User: The target is the Holliday junction branch migration complex subunit RuvA from Rhodospirillum centenum.

Target: MIAKLTGLLDSTGLDWAIVDVGGVGYLVSASARTLRRLAAPGEAVSLLTEMWVSEDNIQLFGFADTEERDWFRLLTTVQGVGARVALNLLSALSPAELTNSIAAQDRTALCQADGVGPKLAARILNELKEKVASFGAPAPAAATAGKGGAAPAGPAGAVADAVSALVNLGYRRVEAFTAVNAVAQRLGPEAGVSDLIRAGLKELSP

Starting nanobody, numbered sequentially: QVQLVESGGGLVQVGGSLRLSCVVSGSIFFGASVGWYRQAPGKRREMVADITILGETNYAGSVKGRFTISRDNAKKTSYLQMNNVKPEDTGVYYCRLRNDSEYWGQGTQVTVSS

The two are predicted to dock like this:
């Protein structure tokens, strides 16, 4: 299993790079974000890798850091998301943007990636929401991961409603979600939908 | 603004146990990796443990089998359980959060005494 390549950058293309390691050129597929971070040909490069093997093919995928590799692994667990779609998602959205999109359930953000239509975007958001919630294991003492929560009610429902209202006013869902959650933390669990909308608009306006 | 606040440090006897906590505010925690680092006086800050967004853990050889890192995404908190502590574990322990950017806490002092 090839997990890391350290060597000299030989060449790059739109979605690939060749890393020269002791005279052996390794072709890796990578996100546009990762490729833009690479130095000039002939200079040192280090990439984390994932290797996929089939009857007909051996593919290496390259990543700038563990966070990007872990997002690739997470994304490819979703039905309908292969390596190419996962790299397209990582090209269009940073790890923070992916995190925010899942938290906000922002289909439009995911649709920026080539190969991701509304149906696949919805599947990605739904499946990853549950997986991310299970990583929120209780303290351990704690270790046992629960499944993600059911559909929210009460304060979480007020947040969802306020986010939807801001989206209807023309804000991107991620921006609306971020603003409403910041406001909800400040106003406390007693804040109503109207209060969240008003203060959220103030948060979004300079 | 992202803030990381470590707590739980203090004096502990050799062979004892201590649990450090790192509470994160102002960011979405679950999409970031968390690390614990330590620095003894006059030495470089060194990695002790980290935990990925997938919950995979990695440890420095000097603490493996004695320390356990964990995370609670609901509380936006990482824990470092320190068991069977040794004098060389003395130092300031820092929490690190990383996604697109890297964030550090101010640190908490751990002192191991005989």
């Amino acid at each position: 299993m090839i997990a890391k390549l350290t060597g000299l950058l030989d060449s790059t293309g739109l979605d690939w790079a060749i890393v020269d390691v002791g005279g052996v050129g390794y072709l890796v597929s990578a996100s546009a974000r990762t490729l833009r971070r690479l130095a000039a040909p002939g200079e040192a490069v280090s990439l984390l890798t994932e290797m996929w093997v089939s009857e007909d093919n051996i593919q290496l995928f390259g990543f700038a850091d563990t966070e990007e590799r872990d997002w690739f692994r997470l994304l490819t667990t979703v039905q309908g998301v292969g390596a190419r779609v996962a790299l397209n998602l990582l090209s269009a959205l940073s790890p923070a943007e992916l995190t925010n999109s899942i938290a906000a359930q922002d289909r439009t953000a995911l649709c920026q990636a080539d190969g991701v239509g509304p149906k696949l975007a919805a599947r990605i958001l739904n499946e990853l929401k549950e997986k991310v919630a299970s990583f929120g294991a209780p303290a351990p003492a704690a270790a046992t991961a629960g499944k993600g929560g059911a559909a929210p009610a009460g304060p979480a429902g007020a947040v969802a409603d306020a986010v939807s209202a801001l989206v209807n006013l023309g804000y991107r869902r991620v921006e609306a979600f971020t603003a409403v959650n910041a406001v909800a933390q400040r106003l406390g669990p007693e804040a109503g939908v109207s209060d969240l909308i008003r203060a959220g608009l103030k948060e979004l306006s300079p | 603004q992202v803030q990381l606040v470590e707590s739980g440090g203090g004096l502990v006897q050799v062979g004892g146990s201590l649990r450090l906590s790192c509470v994160v505010s102002g960011s979405i925690f679950f999409g970031a990796s968390v690390g614990w680092y330590r620095q003894a006086p006059g030495k470089r800050r060194e990695m002790v443990a980290d935990i990925t967004i997938l919950g995979e853990t990695n440890y420095a050889g000097s603490v493996k089998g004695r320390f356990t890192i964990s995370r609670d995404n609901a509380k936006k908190t990482s824990y470092l359980q320190m068991n069977n502590v040794k004098p060389e574990d003395t130092g300031v322990y820092y929490c690190r959060l990383r996604n697109d950017s890297e964030y550090w806490g101010q640190g908490t002092q751990v002192t191991v005494s005989s």

Reply: All structures and binding effects described here are computed predictions, not measurements.

User: The first trial gives the binder tyrosine in place of Ser33 and histidine in place of Thr52. What happens?

Reply: Ser33 hydrogen-bonds to target Glu67, and Thr52 rests against target Asp70. The pair is predicted to weaken binding. No reliable pose emerges, but the two rings may crowd a helix that the smaller side chains approach closely. The starting design remains the template, the best design so far.

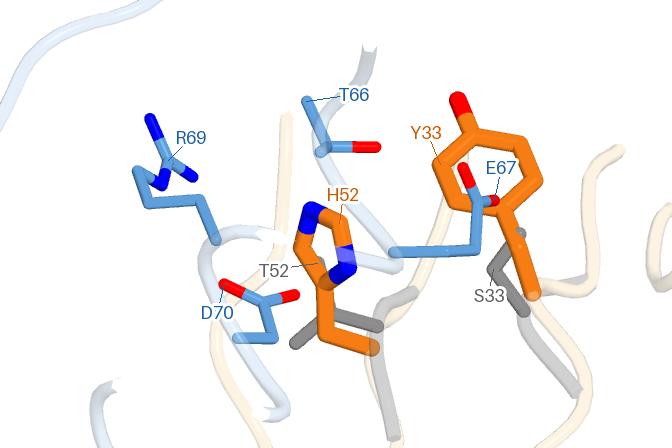
Tyrosine in place of Ser33 and histidine in place of Thr52 are overlaid on the earlier pose near target Glu67 and Asp70, with old side chains gray, new ones orange and target residues blue. The close-ups each come from a single predicted structure, whose polar contacts are dashed; the discussion ignores those that don't recur across predictions.

User: What about serine in place of Phe30?

Reply: This CDR1 ring lies against target Thr99, Ala103 and Val132. Predicted binding is weaker with serine, so phenylalanine stays. The variant cannot be placed with confidence; a small polar group probably covers this largely nonpolar patch poorly.

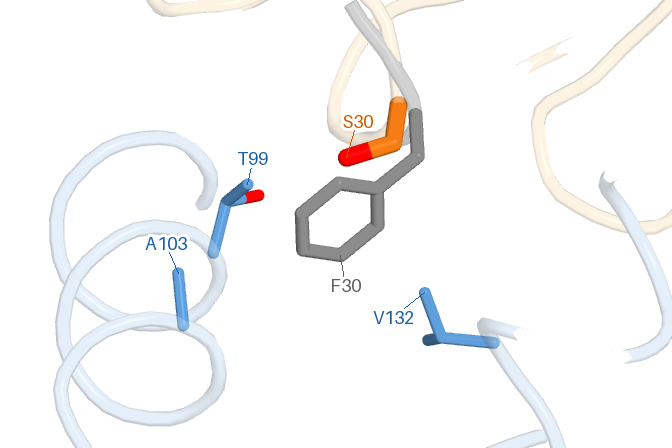
Serine in place of Phe30 is overlaid on the earlier pose beside target Thr99, Ala103 and Val132.

User: And serine in place of Gly31, with histidine in place of Leu54?

Reply: Gly31 grazes target Trp71 and Thr99, while Leu54 in CDR2 meets target Asp70, Arg73, Leu74 and Phe135. Together the substitutions are predicted to be harmful and are dropped. The pose is uncertain. Crowding at 31 or added polarity at 54 could be responsible.

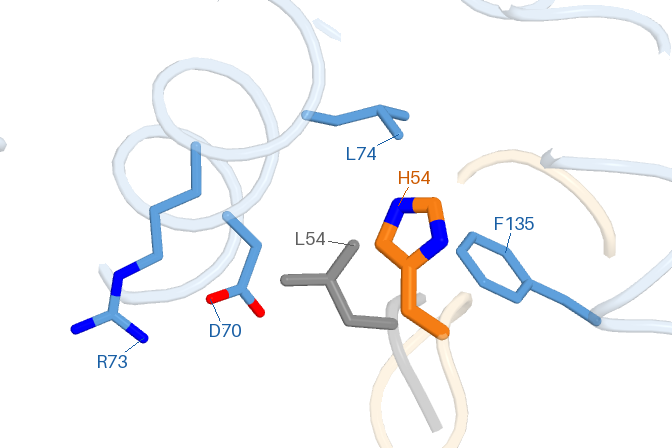
Histidine in place of Leu54 is overlaid on the earlier pose among target Asp70, Arg73, Leu74 and Phe135.

User: How does asparagine in place of Arg98 fare?

Reply: Arg98 in CDR3 forms a salt bridge with target Asp65 and leans on target Glu67. Asparagine is predicted to destabilize the complex, leaving the template unchanged. There is no dependable pose, but a short, neutral amide presumably complements these acids less well.

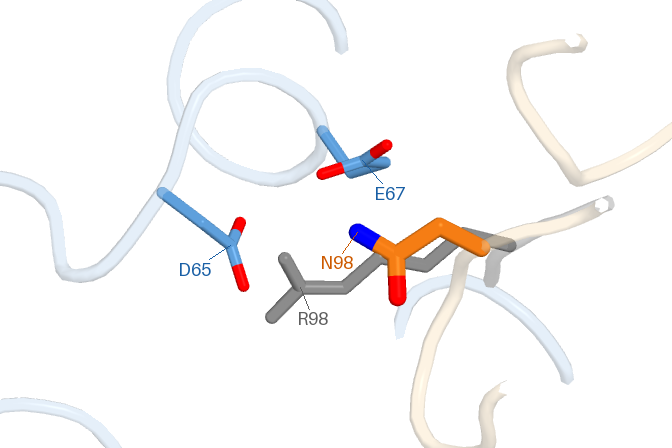
Asparagine in place of Arg98 is overlaid on the earlier pose near target Asp65 and Glu67.

User: What comes of leucine in place of Ile28 and methionine in place of Ile53?

Reply: Ile28 contacts target Thr99, Asn100 and Phe177, and Ile53 contacts target Asp70 and Trp71. This trial is predicted to strengthen binding, and both substitutions enter the template. Leu28 retains only Thr99, while Met53 keeps both partners. The binder shifts, so its Thr52 now hydrogen-bonds to target Asp70 and its Glu56 gains a salt bridge with target Arg69. That repositioning may explain the gain, though neither substitution can be credited alone.

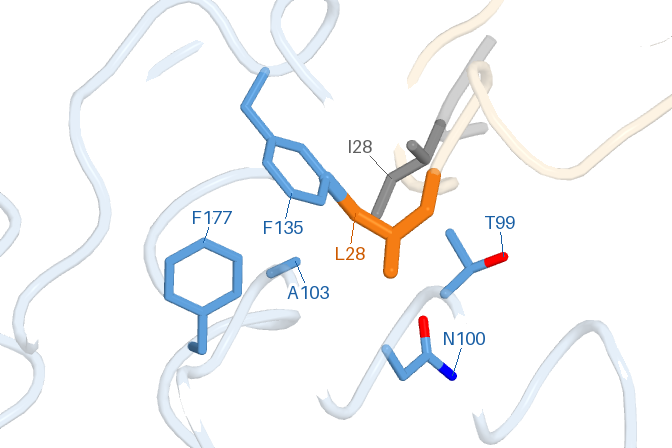
Leucine in place of Ile28 is shown with target Thr99, Asn100 and Phe177.

User: Suppose isoleucine returns in place of Leu28, with phenylalanine in place of Met53?

Reply: Leu28 touches target Thr99, and Met53 touches target Asp70 and Trp71. Predicted binding is weaker, so the template stands. Ile28 only brushes target Asn100, while Phe53 keeps methionine's partners. Looser packing at 28 or a less adaptable side chain at 53 may be the cost.

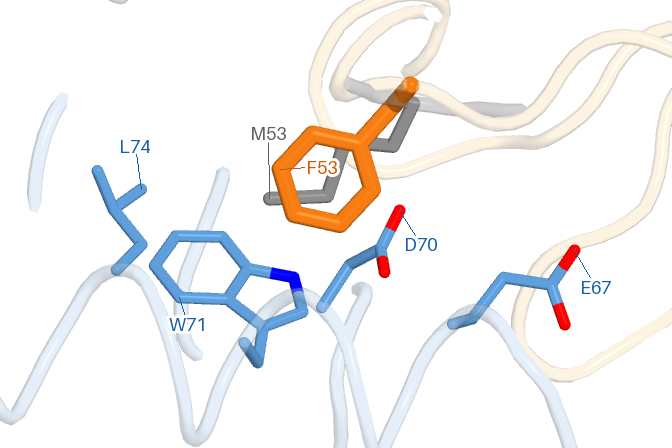
Phenylalanine in place of Met53 appears beside target Asp70 and Trp71.

User: What does threonine in place of Ser33 do?

Reply: Ser33 makes hydrogen bonds to target Glu67, one through the backbone. Threonine is predicted to be harmless, with binding about unchanged, and serine stays. In a shifted pose, Thr33 keeps those bonds and adds one to target Thr66, while binder Phe30 reaches target Phe135. An extra methyl group seems to fit, but the added contacts bring no clear benefit.

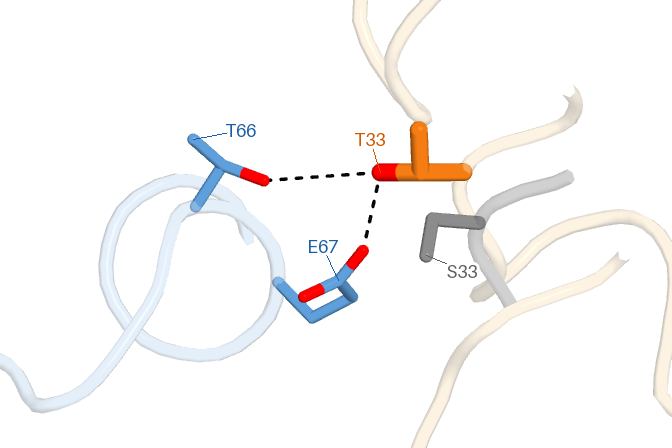
Threonine in place of Ser33 is drawn with target Thr66 and Glu67.

User: And lysine in place of Gly31?

Reply: Gly31 makes only glancing contact with target Glu67 and Thr99. Lysine is predicted to destabilize the complex severely and is discarded. No trustworthy pose results. Since the earlier trial with serine here also loses ground, the loop may need glycine's small size or backbone freedom.

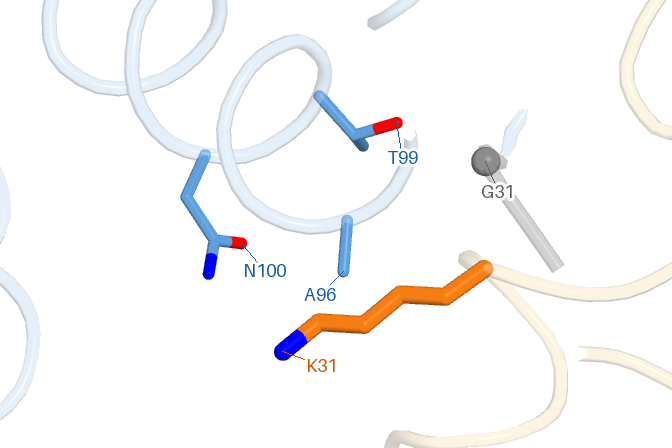
Lysine in place of Gly31 is shown near target Ala96, Thr99 and Asn100.

User: How about serine in place of Asn99?

Reply: Binder Asn99 sits against target Ala96. Serine is predicted to be helpful and joins the template. It only skims target Glu67, Pro95 and Ala96, but the pose moves, bringing binder Phe30 and framework Asn73 against target Phe135. The smaller residue may let the binder settle better elsewhere.

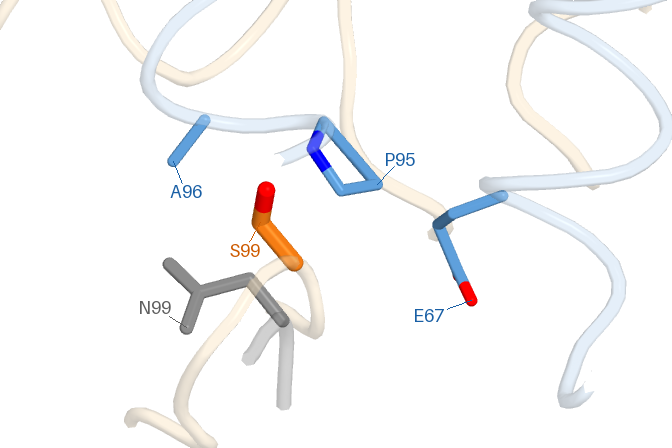
Serine in place of Asn99 appears with target Glu67, Pro95 and Ala96.

User: What follows from arginine in place of Thr52 and tyrosine in place of Arg98?

Reply: Thr52 hydrogen-bonds to target Asp70, and Arg98 now just grazes target Glu67. Predicted binding is much weaker, and neither substitution is kept. The variant has no convincing pose. Arginine may be too long for position 52, and tyrosine removes a positive charge near the target's acids.

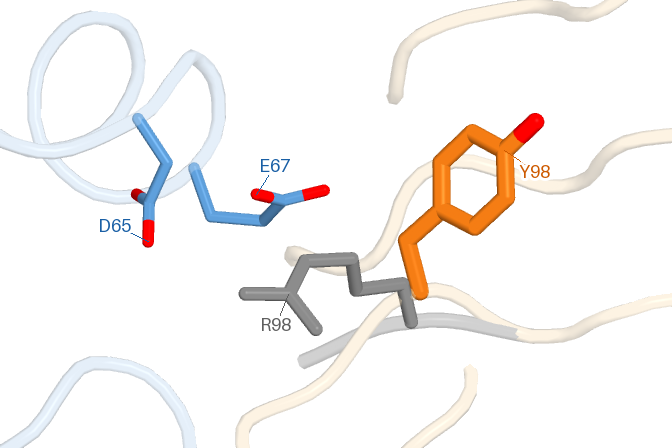
Tyrosine in place of Arg98 is overlaid on the earlier pose by target Asp65 and Glu67.

User: What about serine in place of Ala32 and lysine in place of Arg98?

Reply: Both old residues lightly touch target Glu67. The combination is predicted to stabilize the complex and becomes the template. As the pose shifts, Lys98 forms salt bridges with target Asp65 and Glu67, and binder Leu28 settles against target Thr99. Ser32 has no persistent target contact. The charge pairing is a plausible reason, although an indirect contribution from serine cannot be excluded.

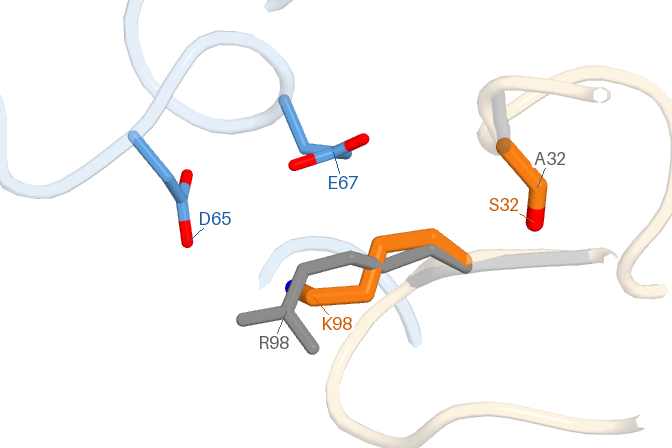
Lysine in place of Arg98 and serine in place of Ala32 appear near target Asp65 and Glu67, with the old binder overlaid on the new pose.

User: And methionine in place of Phe30, with arginine in place of Lys98?

Reply: Phe30 now nestles against target Trp71, Leu74 and Val132, while Lys98 bridges target Asp65 and Glu67. This pair is predicted to weaken binding greatly, so the template holds. In the altered pose, Met30 contacts target Val132 and Phe135. Arg98 still touches Glu67 but forms a salt bridge only with Asp65, and it approaches the like charge of target Arg37. Lost aromatic packing and poorer electrostatics could both contribute.

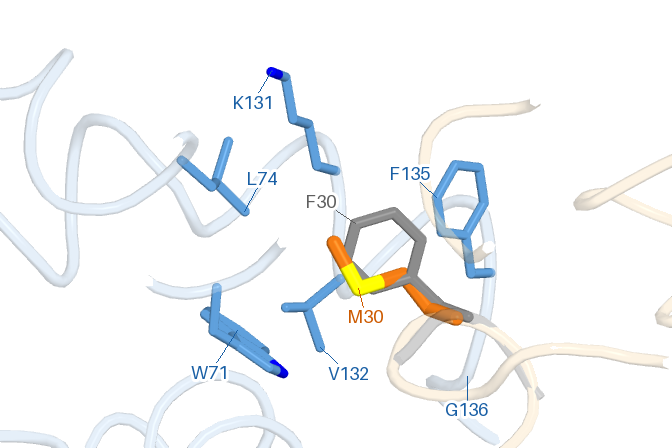
Methionine in place of Phe30 appears among target Trp71, Leu74, Val132 and Phe135, with the old binder overlaid on the new pose.

User: What happens with glutamine in place of Leu28 and tyrosine in place of Ile51?

Reply: Leu28 lies on target Ala96 and Thr99, whereas Ile51 has no regular target partner. The substitutions are predicted to be very harmful and are left behind. The pose is unresolved. Glutamine may suit the nonpolar contact poorly, or tyrosine may disturb the nanobody's own packing.

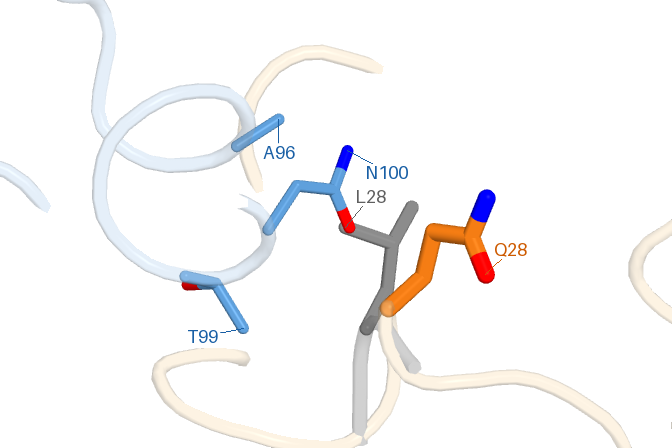
Glutamine in place of Leu28 is overlaid on the earlier pose near target Ala96, Thr99 and Asn100.

User: How does glutamate in place of Ser33 compare?

Reply: Ser33 hydrogen-bonds to target Glu67. With glutamate, predicted binding is far weaker, so serine remains. The binder shifts, and its Glu33 bonds to target Thr66 instead. Repulsion from Glu67 is a likely cause, consistent with neutral threonine being tolerated here.

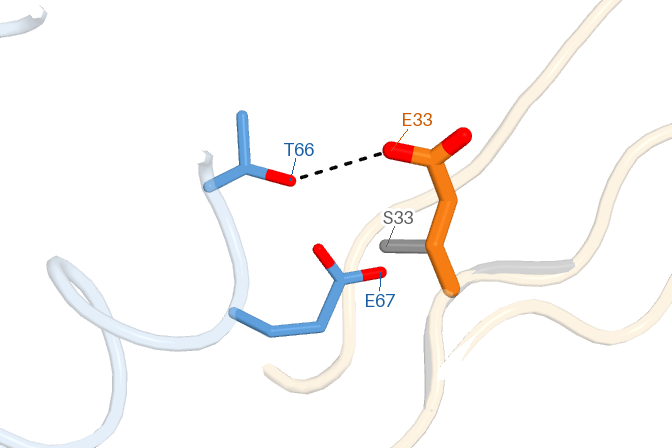
Glutamate in place of Ser33 appears by target Thr66 and Glu67, with the old binder overlaid on the new pose.

User: What of phenylalanine in place of Met53 and valine in place of Leu54?

Reply: Met53 covers target Asp70, Trp71 and Leu74, and Leu54 adjoins target Asp70 and Arg73. The pair is predicted to destabilize the complex sharply and is not adopted. No credible pose is available, but a rigid ring and a shorter, branched neighbor may follow the helix surface less closely.

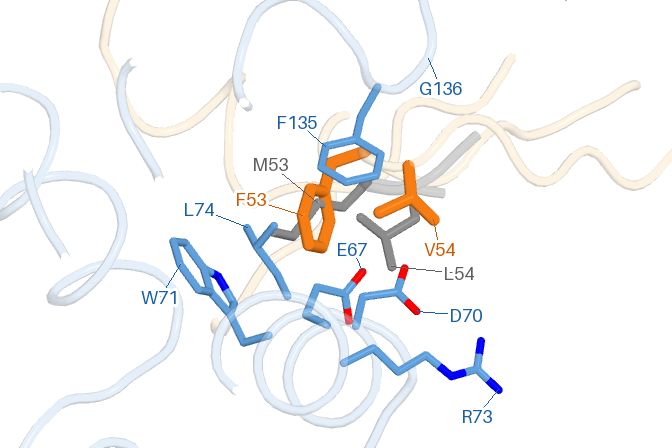
Phenylalanine in place of Met53 and valine in place of Leu54 are overlaid on the earlier pose near target Asp70, Trp71, Arg73 and Leu74.

User: And tyrosine in place of Ser33, with glutamate in place of Asp100?

Reply: Ser33 bonds to target Glu67, while binder Asp100 hydrogen-bonds to target Ser94 and the backbone of target Ala96. Predicted binding is much weaker, and the template is retained. The variant's placement is unclear. Tyrosine may again be too bulky, or glutamate's extra length may misalign those hydrogen bonds.

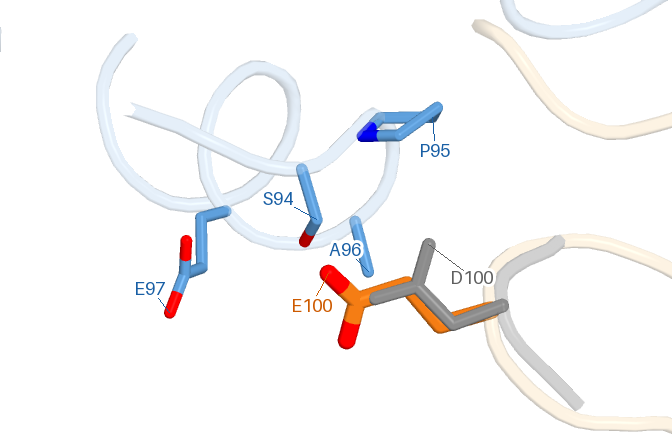
Glutamate in place of Asp100 is overlaid on the earlier pose beside target Ser94 and Ala96.

User: Which design is best overall, and what does this target want?

Reply: The best carries Leu28, Ser32, Met53, Lys98 and Ser99. Its predicted binding is far stronger than the starting design's, with moderate confidence in the modelled interface.

Final design: QVQLVESGGGLVQVGGSLRLSCVVSGSLFFGSSVGWYRQAPGKRREMVADITMLGETNYAGSVKGRFTISRDNAKKTSYLQMNNVKPEDTGVYYCRLKSDSEYWGQGTQVTVSS

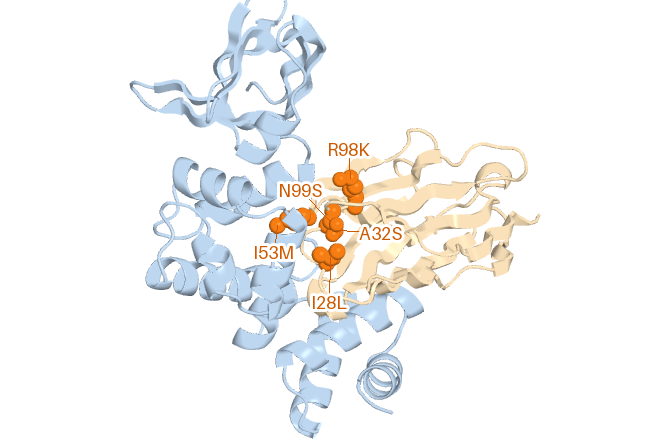
The final complex shows the target in pale blue and the binder in pale orange, with side chains that differ from the start as orange spheres.

The predictions favor a nonpolar center on the binder: an aromatic ring at 30 against target Trp71, Leu74 and Val132, methionine at 53 and leucine at 54 along the helix bearing Trp71, and leucine at 28 by target Ala96 and Thr99.

Around it, they favor matched polar groups. Small hydroxyl side chains at 33 and 52 bond to target Glu67 and Asp70, respectively. Binder Lys98 pairs with target Asp65 and Glu67, binder Glu56 with target Arg69 and Arg73, and binder Asp100 with target Ser94 and Ala96. Small residues suit binder positions 31 and 99.

Single substitutions argue against serine at 30, lysine at 31, glutamate at 33 and asparagine at 98. Bulky residues at 33 and 52 and phenylalanine at 53 also look best avoided, though that evidence comes only from paired substitutions.